# Design review: a minibinder for a putative pre-16S rRNA nuclease

The site on this putative pre-16S rRNA nuclease from Dehalococcoidia mixes aliphatic and aromatic side chains with charges of both signs. A binder has to cover the nonpolar surface while compensating the polar groups it takes out of water. The starting point is a helical minibinder of 66 residues. All structures and binding outcomes here are predicted, not measured.

Target sequence: MALDVGDSRIGVALSDPLEMLASPLTIIKRLNEASDLQSVANLVNEHKAGKLLVGLPLSLSGETGMQAEKVKAFASRLQAALSIPLEMVDERFSTVTAREYMSETGRKKDRFKKDDAIAAAVILQSYLDEASSRQAKMS

Starting binder: SEELIKKIELTKEYFKDFLDMTNKKIEEAKKMGGSGELLYDYYSMINKRGKKKYTKLIEELEKELQ

Modelled complex:
Amino acid sequence: MALDVGDSRIGVALSDPLEMLASPLTIIKRLNEASDLQSVANLVNEHKAGKLLVGLPLSLSGETGMQAEKVKAFASRLQAALSIPLEMVDERFSTVTAREYMSETGRKKDRFKKDDAIAAAVILQSYLDEASSRQAKMS
Amino acid sequence: SEELIKKIELTKEYFKDFLDMTNKKIEEAKKMGGSGELLYDYYSMINKRGKKKYTKLIEELEKELQ
């Protein structure tokens, strides 16, 4: 499961049980931190997620801004409420992947950022693709 | 080796399952019309990248067998 944490919404994506395909699941409308944490925990339990990824909005230079600090704080509170591993992932990978595809098809850049759940799916799919590539090279 | 042959066969099965899943999602997005355009683009991108990834992986494994 992966999260794209925004100020007003949280995009949620889930992989298939074999961890091959990431799909958008839902969008959580944020109310307050306690309600938001509970909504994520409910989805984790309902879908029996084995790992949670949280996208970290870094600047192009990799510097942590105010938004990244909010996301880190939320992720820290979320990790304390969950029994599964939580990992922060660099959202710049998902942006590069989306640009690469959009350039090939001639479509406009960053279209996937318009849907928070699809943005979360891009994050999750990039993570899954990188993990399988590492296993292949280790053989 | 038999282990490498088994790994190649499993990888080909994963590739087939991956294609079946993404193609099903692409067809579902087509049926949604305009509201499914972004989903269609997403799954089409994933399908294309997956074809490239699995084809390359299978080729590398088959070279090791020889």

The binder's first helix lies against the target loop carrying M20 and L21. Its second helix runs from target R111 and F112, past I118 and Q125, to D129 and A136.

## Step 1: E37H + D41E

E37H + D41E, compared with the starting design, is predicted to preserve affinity for the target. Both original acids, on the second helix, form salt bridges with target R111. H37 makes no lasting contact, while the longer E41 keeps its bridge and still rests against target F112. An acid at 41 may be enough to satisfy the arginine. The starting sequence remains the working design.

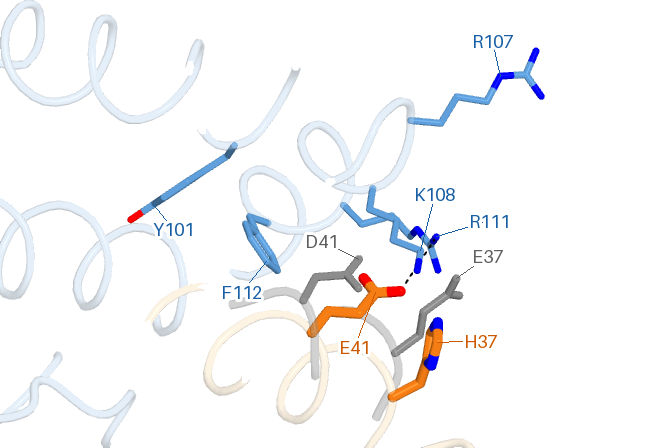
E37H + D41E near target R111 and F112, with old side chains in gray, new ones in orange and target residues in blue. These views use one predicted model apiece and draw its polar contacts as dashes; the text goes by what most predictions agree on, which may be fewer bonds.

## Step 2: K48R

Introduce K48R and what you get is no shift in predicted binding. Binder K48, on the second helix, lies against target E104, which arginine only grazes. The positive charge is conserved and neither residue forms a salt bridge there, so little seems to depend on this contact. The edit is not kept.

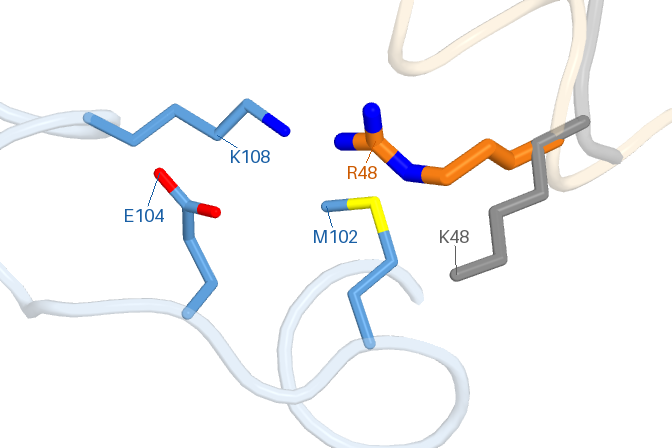
K48R with target M102, E104 and K108.

## Step 3: K53R + L57M

Here is the call for K53R + L57M: predicted binding is up. Binder K53, late in the second helix, forms a salt bridge with target D129 and a hydrogen bond with target S132. R53 keeps both and also packs against D129, as its broad, flat guanidinium group is well suited to do. Binder L57 rests on target A136, whereas M57 only brushes that residue and S132.

The contacts point toward arginine as the source of the gain, but the edits are not tested apart here. Both enter the working design.

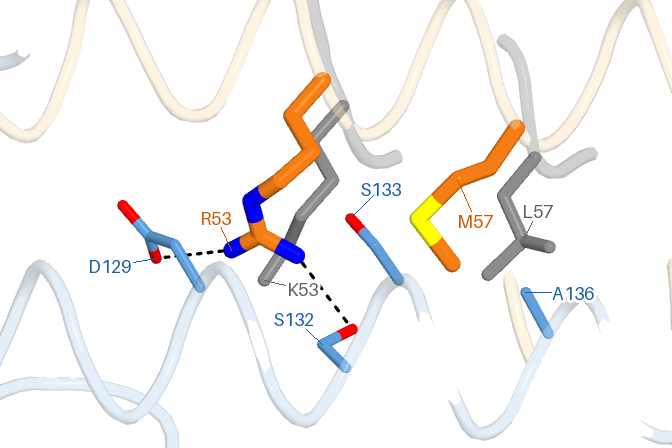
K53R + L57M with target D129, S132, S133 and A136.

## Step 4: I46V

When it comes to I46V, modelled binding to the target gets better. Both residues pack against target Q125 from the middle of the second helix. Valine keeps the branched, nonpolar shape with one carbon fewer and may fit more easily, though the unchanged contact does not explain the gain. V46 is carried forward.

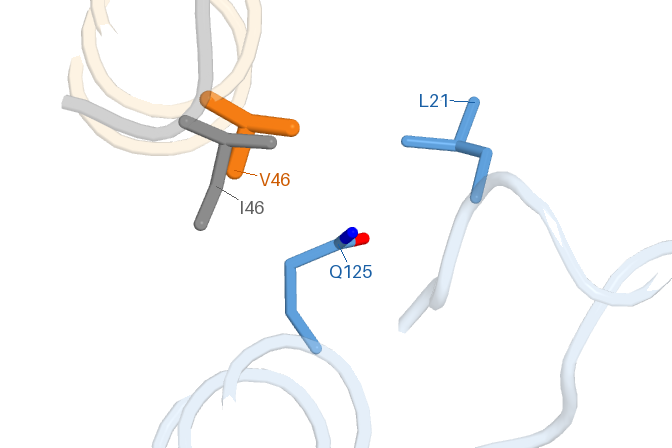
I46V beside target L21 and Q125.

## Step 5: Y14Q + D17I

Y14Q + D17I, compared with the working design, is predicted to enhance affinity. On the first helix, Y14 leans on target M20 and D17 only skims it. Afterward, Q14 has just a glancing contact with M20, as does I17 with target L18 and M20.

Replacing an acid with a hydrocarbon could suit this nonpolar loop, but such light contacts do not account for the result, and neither edit can be credited alone. Both are adopted.

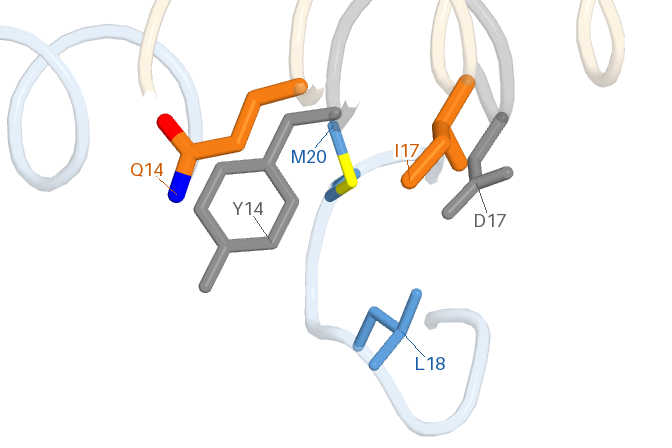
Y14Q + D17I beside target L18 and M20.

## Step 6: M57Q

Introduce M57Q and the prediction is no shift in binding. In the working design, binder M57 now sits against target A136. Glutamine keeps that contact and adds a hydrogen bond to target S132. A bond at the edge of an interface may gain little because it replaces one with water. M57 stays.

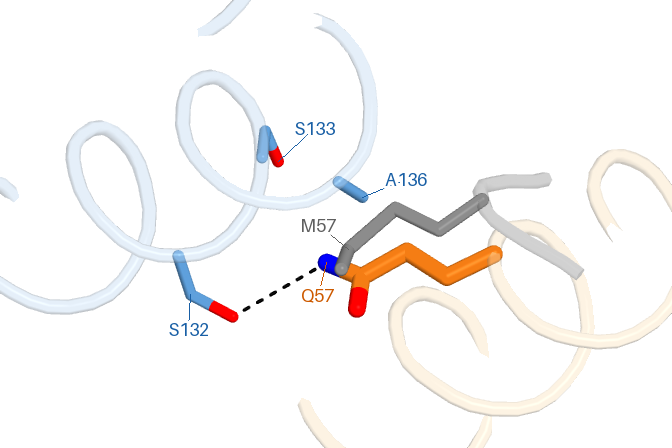
M57Q with target S132, S133 and A136.

## Step 7: R53A

The call for R53A is that predicted binding is down. Alanine has neither the reach nor the polar groups to replace arginine, so the salt bridge and packing with target D129 disappear, along with the hydrogen bond to target S132. This single edit indicates that the side chain at 53 contributes in its own right. R53 is retained.

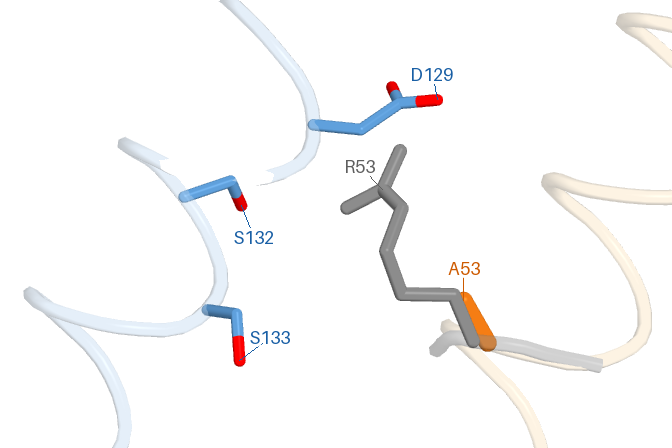
R53A with target D129, S132 and S133.

## Step 8: E37R

With E37R, computed binding stays where it was. The salt bridge from binder E37 to target R111 gives way to a close approach of like charges. That would ordinarily be unfavorable, but flexible side chains and surrounding water may soften it, and binder D41 is still available to pair with R111. Together with step 1, this suggests that the bridge from 37 is dispensable. The edit is not adopted.

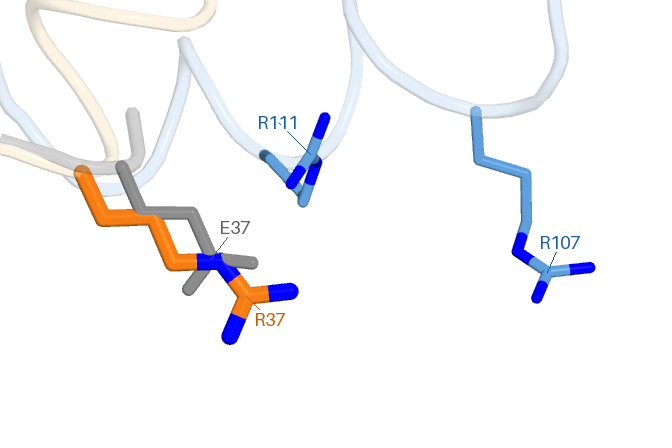
E37R near target R107 and R111.

## Step 9: D41Q + R53H

D41Q + R53H, compared with the working design, is predicted to reduce affinity. Binder Q41 still packs against target F112, but offers target R111 a hydrogen bond in place of a salt bridge. The bridge from binder E37 also goes. H53 stays against target D129 and hydrogen-bonds to its backbone and to target S132, without pairing charges.

Neutral hydrogen bonds appear to be a poor substitute for these salt bridges, although the cost cannot be divided between the edits. Neither is kept.

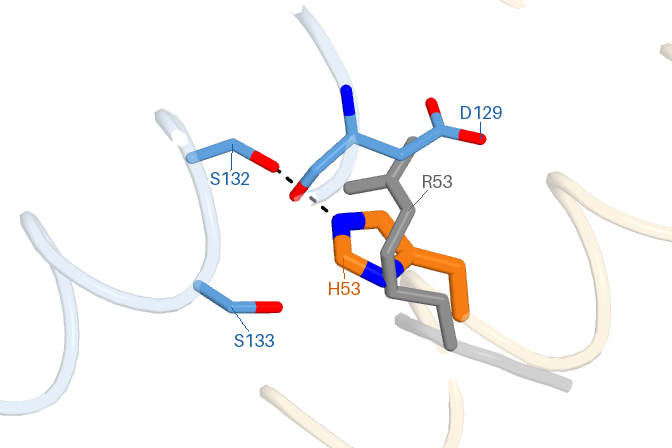
R53H with target D129, S132 and S133.

## Step 10: K7R

Introduce K7R and you get no shift in expected binding. Early in the first helix, K7 packs against target A136 and hydrogen-bonds to the backbone of A136 and M138. Arginine keeps the A136 contacts and exchanges M138 for the backbone of target Q135. Either long hydrogen-bond donor seems to suit the carbonyls at this helix end. K7 remains.

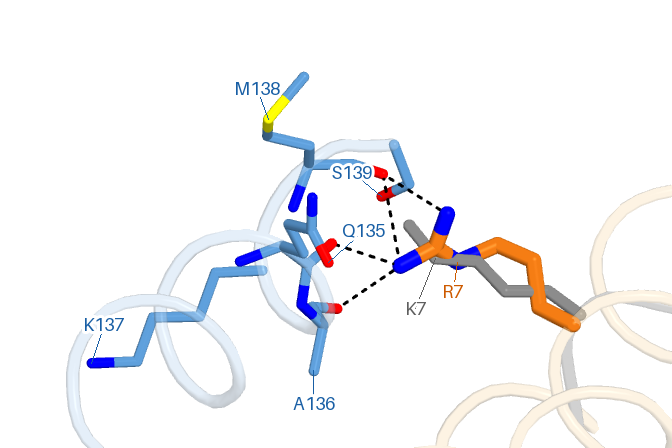
K7R with target Q135 through S139.

## Step 11: L38Y + Y42I

Here is the call for L38Y + Y42I: predicted binding is sharply down. In the working design, L38 on the second helix nestles against target R111, F112 and I118. One turn along, Y42 packs against target F112, I118, A121 and V122 and hydrogen-bonds to the backbone of target A22 and A121.

The edited binder cannot be placed reliably, so its contacts are unknown. Isoleucine lacks tyrosine's reach and hydroxyl, and a ring at 38 may crowd the patch; either could be responsible. Both edits are dropped.

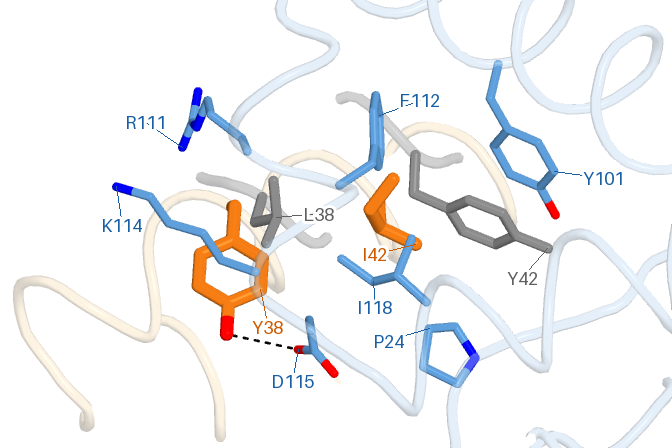
L38Y + Y42I with target P24, R111, F112 and I118.

## Step 12: Y42D + V46H

When it comes to Y42D + V46H, modelled binding gets much worse. No trustworthy arrangement of the complex emerges. Aspartate would put a short, charged group where binder Y42 meets the nonpolar patch around target I118, a costly place to shed water. Histidine adds bulk beside target Q125, where even isoleucine fares worse than valine. Both explanations are plausible, and the working design is unchanged.

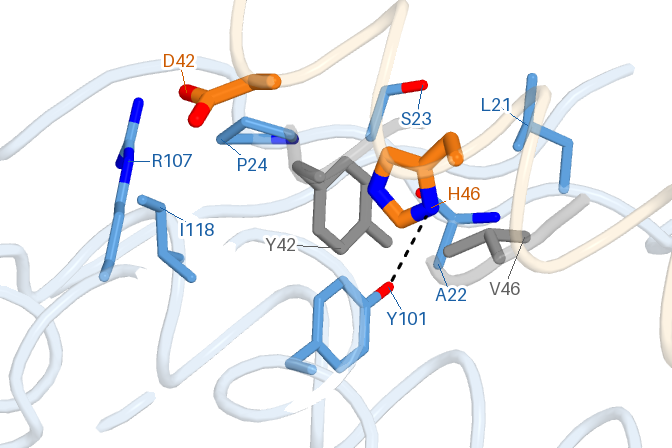
Y42D + V46H with target L21, A22, P24 and I118.

## Step 13: T22Y + K48S

T22Y + K48S, set against the working design, is predicted to reduce affinity greatly. Binder T22, on the first helix, packs against target L21, which the larger tyrosine hardly contacts. Binder K48 by now lies against target Y101, and serine has no stable partner.

Elsewhere, binder I17 and Y54 settle against target L18 and M20 respectively, while binder K7 loses its hold on target A136 and M138. Such scattered changes suggest that the binder shifts, perhaps to accommodate the ring, but shortening K48 may also contribute. Neither edit is carried forward.

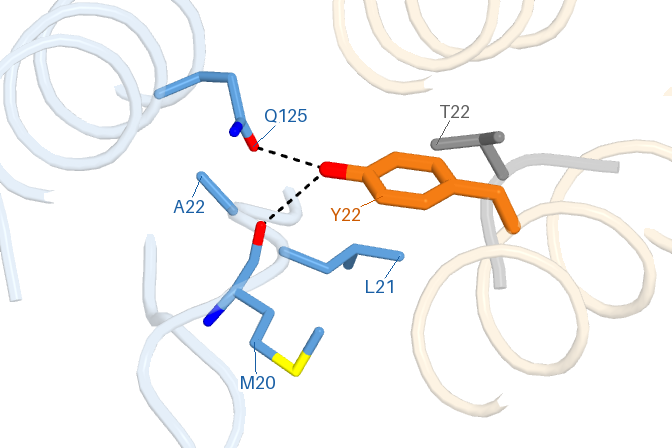
T22Y with target M20, L21, A22 and Q125.

## Step 14: K7P + Y42R

Introduce K7P + Y42R and what you get is a steep decline in predicted binding. The binder's placement is too uncertain to read new contacts. Proline cannot reproduce the hydrogen bonds from K7 to the target backbone and may disturb the first helix. Arginine would bring charge to the nonpolar patch that Y42 covers. The effects cannot be separated, and both edits are discarded.

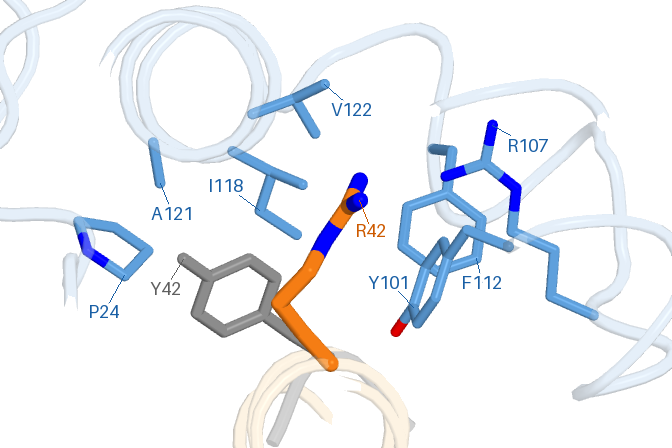
Y42R with target F112, I118, A121 and V122.

## Step 15: F18T

For F18T, the computed call is that binding is far down. The ring of binder F18 packs against target M20, a favorable pairing of aromatic and sulfur-containing side chains, whereas threonine scarcely reaches it. Binder Q14 gains packing on M20, but binder T22 loses target L21, K7 loses its bond to target M138, and E37 loses its bridge to target R111.

Since a single edit does all this, the ring probably helps seat the binder as a whole. F18 stays.

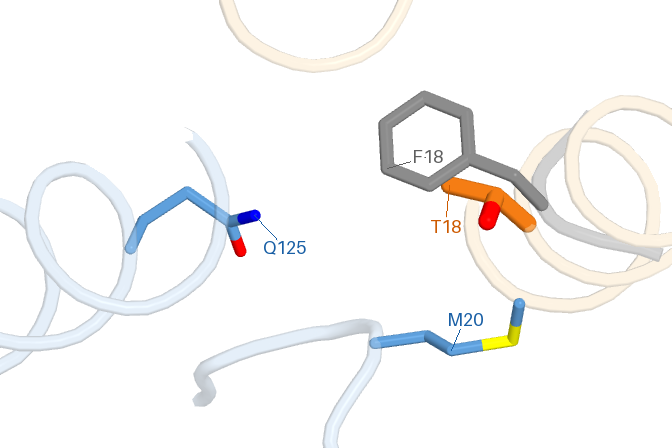
F18T with target M20 and Q125.

## Step 16: L38K + Y42F

With L38K + Y42F, predicted binding gets worse. Binder F42 preserves tyrosine's nonpolar contacts but, lacking the hydroxyl, loses the backbone hydrogen bonds to target A22 and A121. K38 keeps target I118 and gives up R111 and F112, possibly repelled by the arginine. Binder K7 also loses its bond to target M138 and comes against S139.

The decline is milder than with the other replacements of Y42, consistent with the ring being valuable, though each comes with a different companion edit. Neither edit is kept.

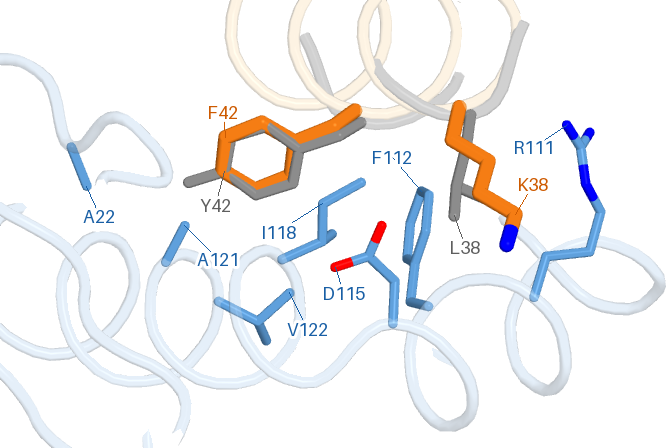
L38K + Y42F with target A22, R111, F112, I118 and A121.

## The resulting design

The best design is the working design from step 5, carrying Y14Q + D17I + I46V + K53R + L57M. It is predicted to bind far better than the start, and its interface is modelled with confidence.

Final binder: SEELIKKIELTKEQFKIFLDMTNKKIEEAKKMGGSGELLYDYYSMVNKRGKKRYTKMIEELEKELQ

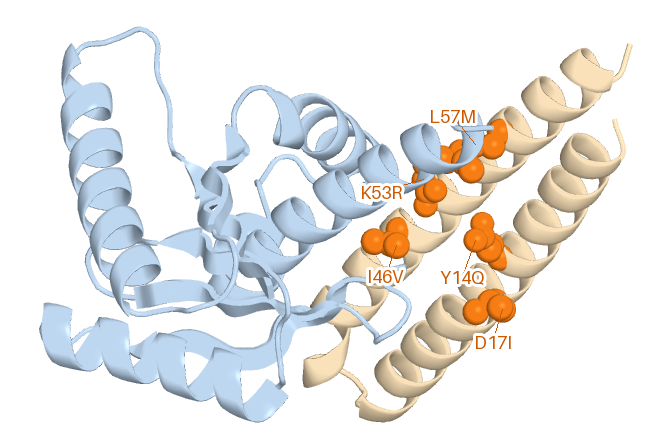
The whole final complex, with the target in pale blue, the binder in pale orange and side chains that differ from the start as orange spheres.

## What this target wants

The predictions favor a nonpolar center. Binder L38, L39, Y42 and M45 cover the surface around target P24, F112 and I118, with tyrosine at 42 supplying both a ring and hydrogen bonds to the backbone. Binder F18, M21, T22 and Y43 cover the loop around target M20 and L21. Single edits support phenylalanine over threonine at 18 and valine over isoleucine at 46, while Q14 and I17 are favored as a pair.

Around that center, the predictions favor arginine at binder 53 facing target D129 and, less certainly, an acid at 41 facing target R111. Lysine and arginine serve about equally at binder 7 and 48, position 57 accepts methionine or glutamine, and 37 tolerates even charge reversal.

The clearest things to avoid are small side chains at binder 18 and 53. On the evidence of paired edits only, the predictions also disfavor replacing Y42, especially with a nonaromatic residue, along with a ring or positive charge at 38, bulk at 22 or 46, serine at 48 and proline at 7.